Side-chain requirements for a minibinder against D-aminoacyl-tRNA deacylase

This site on the D-aminoacyl-tRNA deacylase of Exiguobacterium sibiricum poses a mixed chemical problem. Its strand edges present backbone groups that need hydrogen-bond partners, its sheet carries hydrophobic side chains among polar ones, and its flanking loops combine aromatic rings with charges. A binder must cover the nonpolar surface while compensating the polar groups it strips of water.

Target sequence: MRVVLQRVKEASVTVEGTVAGQIDQGFLLLVGVTHDDTLEQVNWLADKIAGLRVFEDEEERMNRSLQDVEGKILSVSQFTLYGDVKKGRRPAFTEAAKPDVANELYEAFNARLRQQGIIVETGQFGAMMDVALVNDGPVTLILEK

Starting minibinder, 63 residues: GLEVETFPDGRVRMRFDDNPEAAEDDEDAENAFEIIIEALEAANQIQAKRRGLRKGFLETIKA

The two are predicted to dock like this:
Amino acid sequence: MRVVLQRVKEASVTVEGTVAGQIDQGFLLLVGVTHDDTLEQVNWLADKIAGLRVFEDEEERMNRSLQDVEGKILSVSQFTLYGDVKKGRRPAFTEAAKPDVANELYEAFNARLRQQGIIVETGQFGAMMDVALVNDGPVTLILEK
Amino acid sequence: GLEVETFPDGRVRMRFDDNPEAAEDDEDAENAFEIIIEALEAANQIQAKRRGLRKGFLETIKA
């Protein structure tokens, strides 16, 4: 499982001209799931993200979590994050992972974040999506496995 | 495919198809991770300049 996390002042996802999900302060997550991913890996990454202290406190130290600032998550599935990982064969779509299996793991990831009291907005799995964001400082994280 | 744009004010726009069947044989889909990271880093650099470079925090965490 690979997640690109961007701290944002705001972000939205639009599907066919209609806003599917929108947040103010928080994280945009771009979430890639492979056929080799497990629920254990999904839960590990969700818990890691929920616990990240990447917001400044009154002394400008990174001591606050997303929950401390009442931030939200915009979670957007993007299978293309793994486009180059499967060199020398077709993507695993044909033999091991099916879209419905990938969606189940992606939904479990979002559910794990929600279970911790985080508001999670989403796009539409498998759709053509337009994502817009305003970065909140240079906080970009790449989380794998 | 994948379209990514970073504006001069530091906003970022992306457009992509999350349907594996529609993205087969697409070179931009194969390079999506690098394209997205470059766009986010470009936006982060614009924001750092506007802040007078007082804080730059870019971190890559690989487990």

The binder's second strand pairs with target M129, V131 and L133, its third strand pairs with target I142, and its helix lies across the target sheet. All structures and binding outcomes described here are computed predictions, not measurements. Each variant is built from, and compared with, the best design so far, called the reference.

1. R13Y/P20W/I36M/R51K has no clear predicted consequence for complex formation. In the binder's loop, W20 extends beyond proline's contact with target F79 to reach F93 and the stretch from A96 to P99. Binder Y13 trades a salt bridge to target D130 for a hydrogen bond, M36 shifts from target L30 to Q78, and K51 remains near positive charge. The broader loop contact may be offset elsewhere, and the starting design stays the reference.

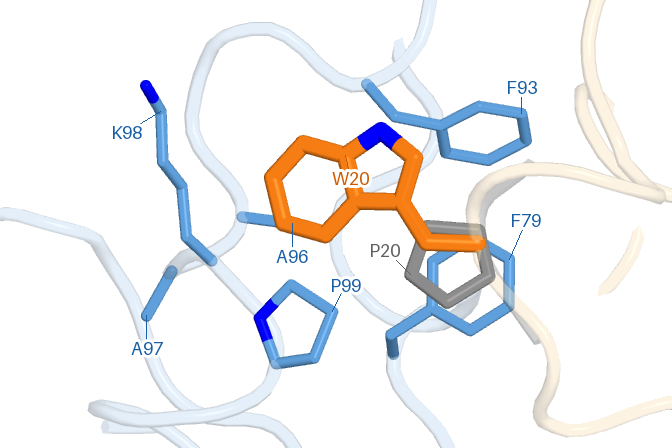
P20W beside target F79, F93 and P99, with the old side chain in gray, the new one in orange and target residues in blue. Here and below, any dashes link polar atoms that lie close in one sampled model; the text follows the consensus of the predictions, so the two can differ.

2. Once F16M/K62R is introduced, the design is predicted to bind more tightly. On the second strand, M16 keeps the backbone pairing with target M129 and the contacts with Q78 and V131, but gives up V76. On the third strand, R62 forms a salt bridge with target E144, which lysine only grazed. A flexible methionine may fit better than a rigid ring, and the charge pair may help, but their contributions cannot be separated. Both changes are carried forward.

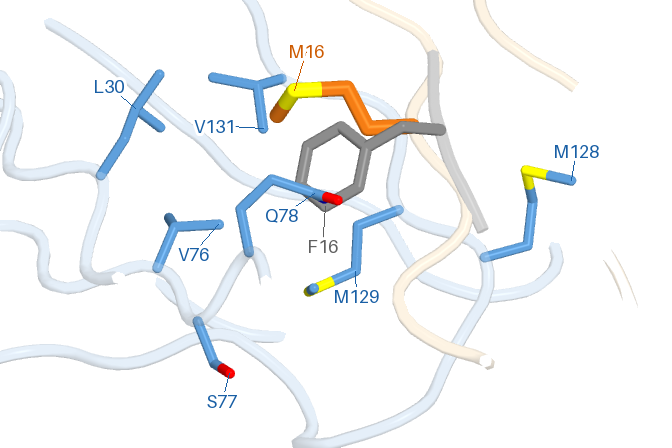
F16M among target V76, Q78, M129 and V131.

3. The predicted effect of A43S/F57W/E59N on binding is neutral. In the helix, S43 adds a hydrogen bond to target N135. On the third strand, W57 exchanges target V139 and L141 for M62, while N59 picks up L141. Both strand positions keep their backbone hydrogen bonds, which may explain the tolerance. The reference is unchanged.

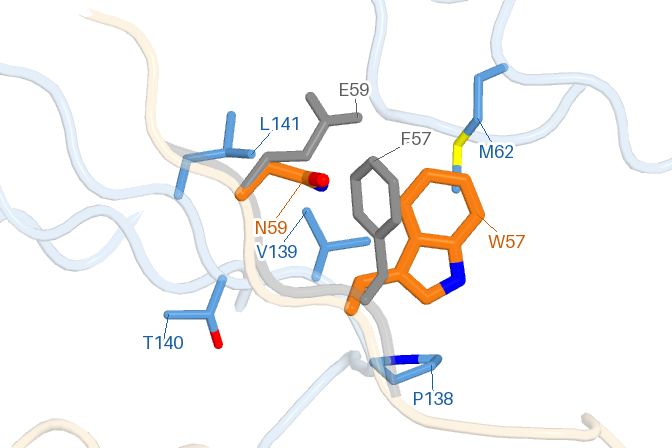
F57W/E59N near target M62 and the segment from P138 to L141.

4. The E30H/N31M/F33L/E59I variant is expected to lose much of its affinity. Binder F33 rests against target R2, V4, L81 and I142, whereas the smaller leucine reaches only R2. Binder I59 loses the backbone pairing with target T140 and I142, H30 leaves target A92 and F93 for the D84 backbone, and M31 finds no lasting partner. An underfilled hydrophobic patch and a loosened strand are both plausible causes, and the changes are discarded.

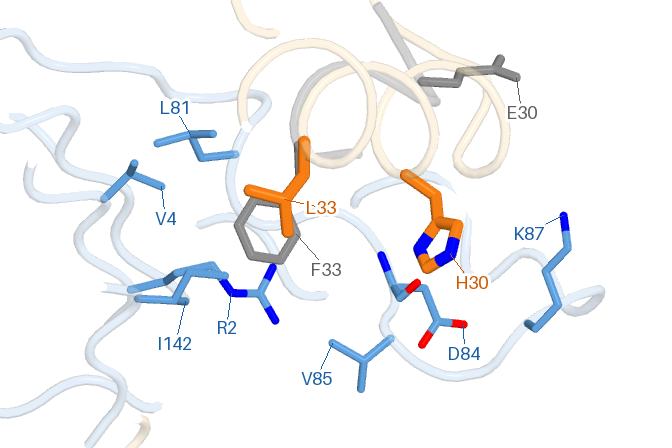
F33L/E30H with target R2, V4, L81, D84 and I142.

5. For A23Y/L40Q/E59W, the computed consequence for complex formation is a loss. In the helix, Q40 gains hydrogen bonding to target N135 but gives up leucine's contact with T140. In the loop, Y23 exchanges target F93 for T80, while W59 preserves the strand pairing. Burying a polar amide in place of leucine may cost more than its bonds repay, although that change is not isolated. The reference stands.

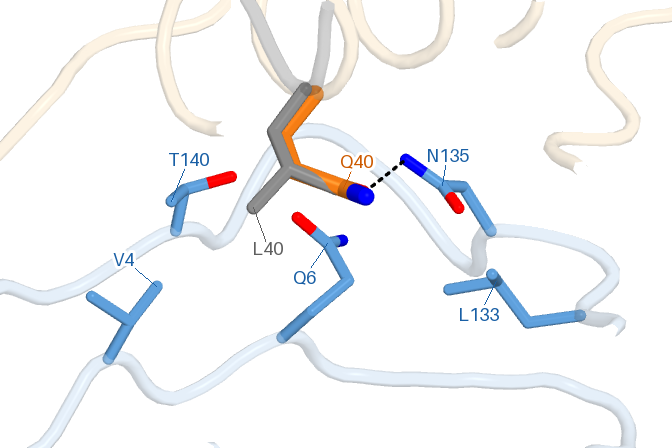
L40Q among target Q6, N135 and T140.

6. With R15N/N19I/T60Y/R62K in place, modelled binding becomes weaker. The short, neutral N15 loses the salt bridge to target D130. Binder I19 gains contacts around target F79 and F125, but its neighbor D18 loses hydrogen bonds to the target backbone at F79 and A127. These losses may outweigh the new bond from Y60 to target E144, which still pairs with binder K62. None of the changes is kept.

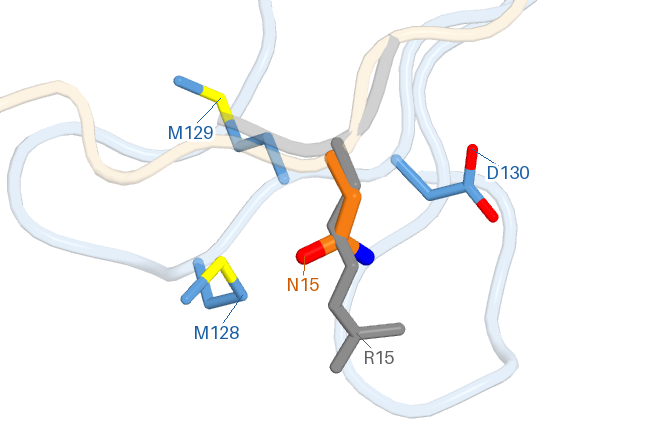
R15N opposite target M128, M129 and D130.

7. The effect of R13K/A23V/A29Y/E30A on predicted binding is favorable. In the helix, Y29 settles against target T80, which alanine scarcely reached, while A30 relinquishes glutamate's contacts with target A92 and F93. Binder V23 keeps target F79 and F93, and K13 stays peripheral. Better nonpolar coverage, with less charge to desolvate, is a reasonable but unproven explanation. This variant becomes the reference.

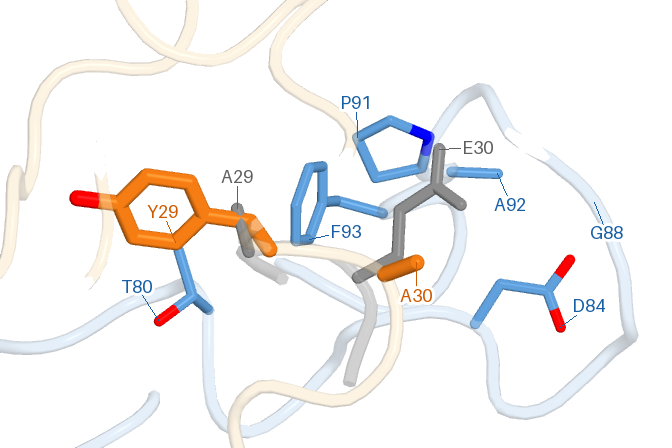
E30A/A29Y near target T80, A92 and F93.

8. The A43S/Q47V/E59A variant is predicted to gain affinity. In the helix, S43 hydrogen-bonds to target N135, and V47 lies against that residue where glutamine touched G137. Binder A59 gives up contact with target L141 but retains the backbone pairing with T140 and I142. Since A43S also appears in neutral variant 3, its bond does not guarantee a gain. All three changes enter the reference.

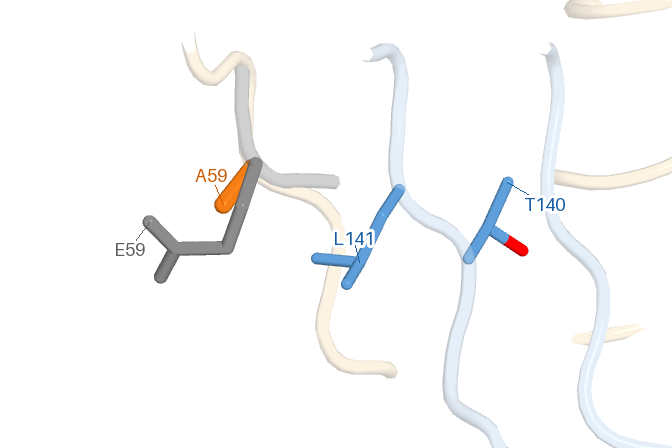
E59A beside target T140 and L141.

9. M16F/A30P/K55R brings a large predicted loss in complex formation. Binder F16 regains target V76 and V131, so a wider set of contacts need not mean a better fit, in keeping with variant 2. Proline at position 30 removes a backbone NH and may distort the helix, and binder V23 loses target F79. Binder R55 has no persistent partner. The reference is retained.

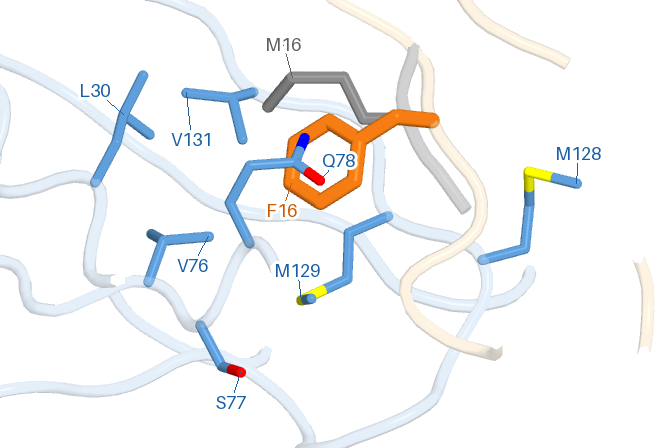
M16F among target V76, Q78, M129 and V131.

10. Once G56F/F57D is introduced, predicted binding is neither tighter nor weaker. Binder D57 loses both the backbone bonds to target P138 and T140 and the nonpolar contacts with V139 and L141. In the adjoining loop, F56 now leans on target P138, and elsewhere binder E24 pairs with target R90. Either these gains compensate or this end of the strand contributes little. Neither change is adopted.

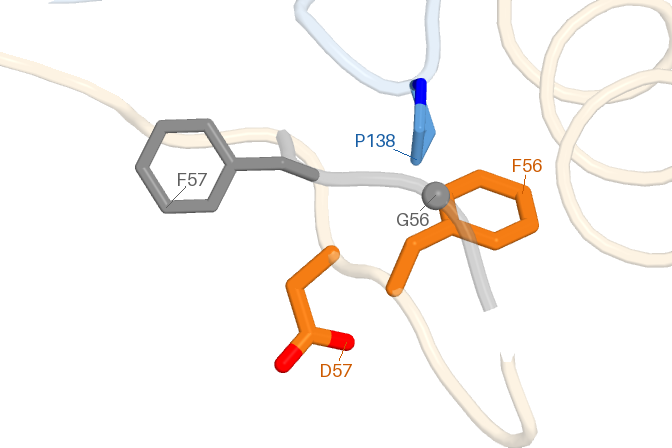
F57D/G56F near target P138, with the old binder superposed on the new pose.

11. The computed effect of E27P/V47T/F57Y on binding is neutral. Binder P27 remains at the margin near target R89 and P91. Binder T47, similar in shape to valine, keeps target N135 and adds P138, while Y57 preserves the backbone pairing and the contact with target V139. The interface is largely conserved, and the reference stays.

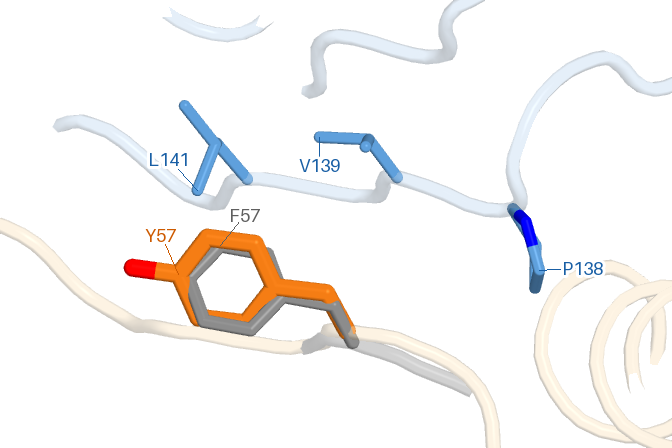
F57Y beside target P138, V139 and L141.

12. The P20Y/R51S variant is expected to suffer a large drop in affinity. Binder Y20 adds target K98, A102 and F125, but nearby D18 loses its bond to target G126 and V23 loses target F79. Binder S51 escapes the like charge of target R7 yet forfeits a hydrogen bond to the G137 backbone. Either disturbance could matter, although the tryptophan tolerated in variant 1 argues against bulk alone. Both changes are dropped.

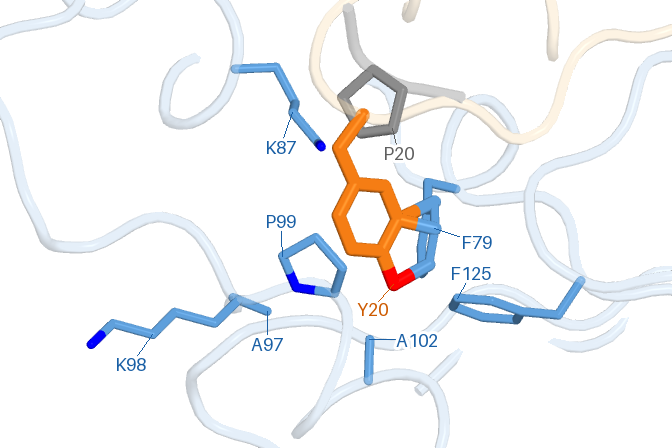
P20Y among target F79, K98, P99, A102 and F125.

13. For D18L/P20V, the modelled consequence for complex formation is a large loss. Binder D18 hydrogen-bonds to target S77 and to the backbone of F79 and G126. Leucine occupies a similar place and keeps the main-chain bond to target A127, but its hydrocarbon side chain cannot replace the others. Because V20 retains target F79 and P99, the missing carboxylate is the likelier cause. The reference is unchanged.

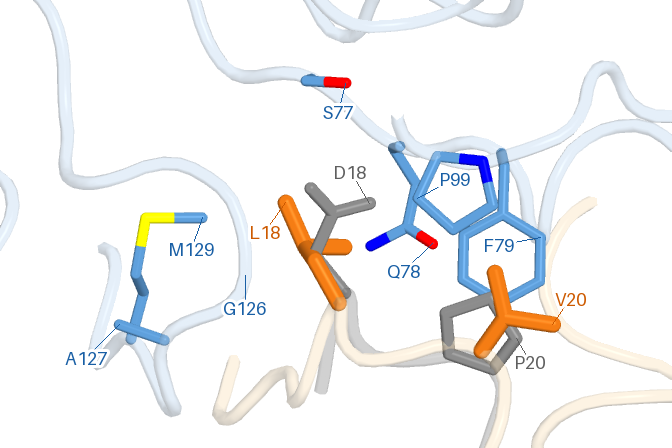
D18L/P20V with target S77, F79, P99, G126 and A127.

14. With M16V/D17Y/G56F, the design is predicted to bind far more weakly. The short, branched V16 no longer reaches target Q78, and Y17 adds a contact with target A127 and a backbone hydrogen bond to Q78. Next to them, binder D18 rearranges its bonding to target F79. Binder F56 meets target P138 as in neutral variant 10, so suspicion falls on the second strand. The changes are set aside.

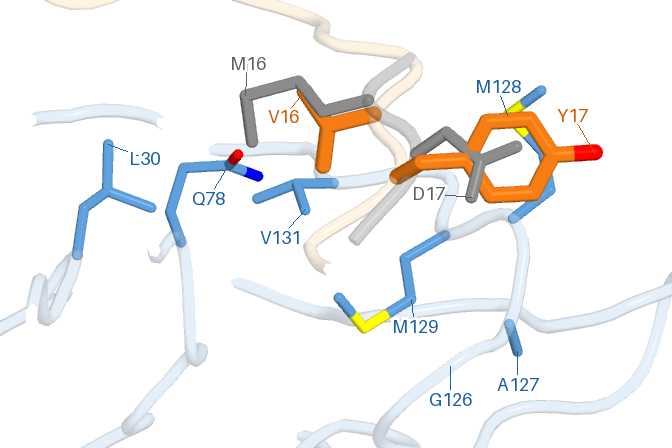
M16V/D17Y near target Q78, A127, M128 and M129.

15. The predicted effect of K13Y/M16I/P20Y/G56F on binding is detrimental. Binder I16 keeps target Q78 and adds V131, Y13 moves from target A132 to D130, Y20 bonds to the target A97 backbone, and F56 touches target P138. Little is visibly lost, so the contacts do not explain the result. The reference stands.

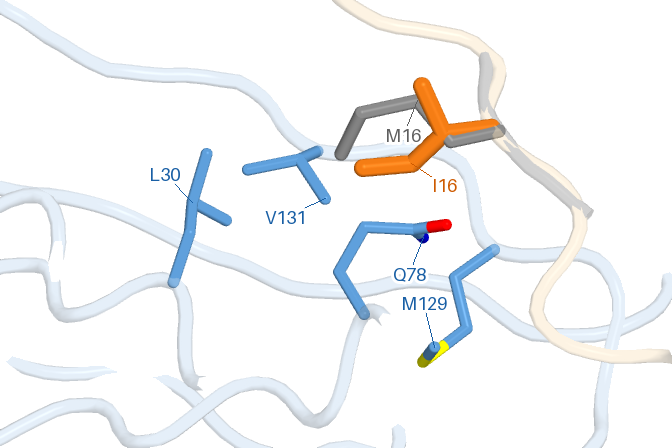
M16I among target L30, Q78, M129 and V131.

16. The D25R/A59E variant probably loses affinity, though this prediction is uncertain. In the binder's loop, R25 replaces a salt bridge to target R90 with an encounter between positive charges. Binder E59 keeps its strand pairing, but R15 loses its salt bridge to target D130 and A63 its backbone bond to target E144. Repulsion is a plausible contributor, and neither change is kept.

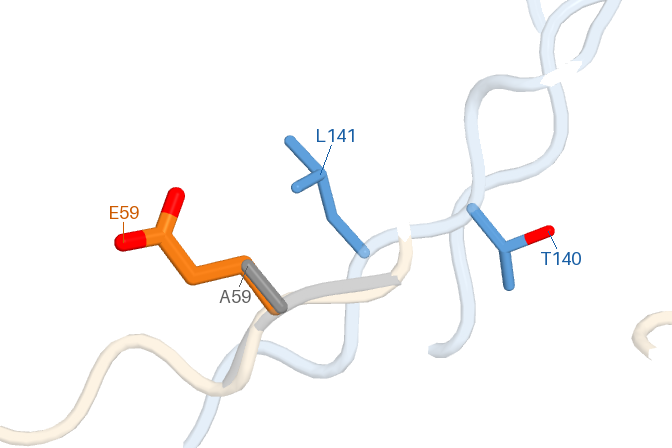
A59E beside target T140 and L141.

The best design overall is variant 8, which carries R13K/F16M/A23V/A29Y/E30A/A43S/Q47V/E59A/K62R. It is predicted to bind far better than the starting design, and its interface is modelled with confidence.

Final sequence: GLEVETFPDGRVKMRMDDNPEAVEDDEDYANAFEIIIEALEASNQIVAKRRGLRKGFLATIRA

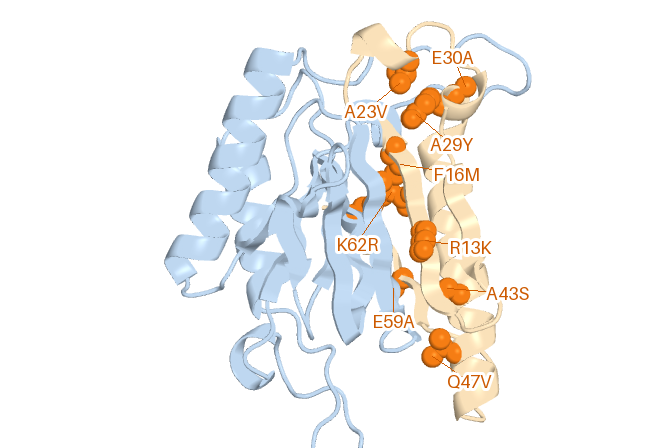
The whole final complex, with the target in pale blue, the binder in pale orange and side chains that differ from the start as orange spheres.

The predictions favor a binder that pairs with both target strand edges, M129 to L133 and P138 to E144, and covers the sheet with hydrophobic helix residues, here F33, I36, I37 and L40. Because changes always come in groups, preferences at single positions remain inferences. On the binder, they point to a flexible methionine at 16, a hydrogen-bonding aspartate at 18, valine at 23 and tyrosine at 29 against the target F79 and T80 region, alanine at 30 and 59, and compact residues at 43 and 47 beside target N135. Binder R15, D25 and R62 supply complementary charges to target D130, R90 and E144, respectively, while position 57 is permissive. Predicted affinity falls in variants that shrink binder F33, make L40 polar, remove the charge of R15 or D18, or place an aromatic or beta-branched residue at 16, tyrosine at 20 or proline at 30. A positive charge facing target R90 is probably also best avoided.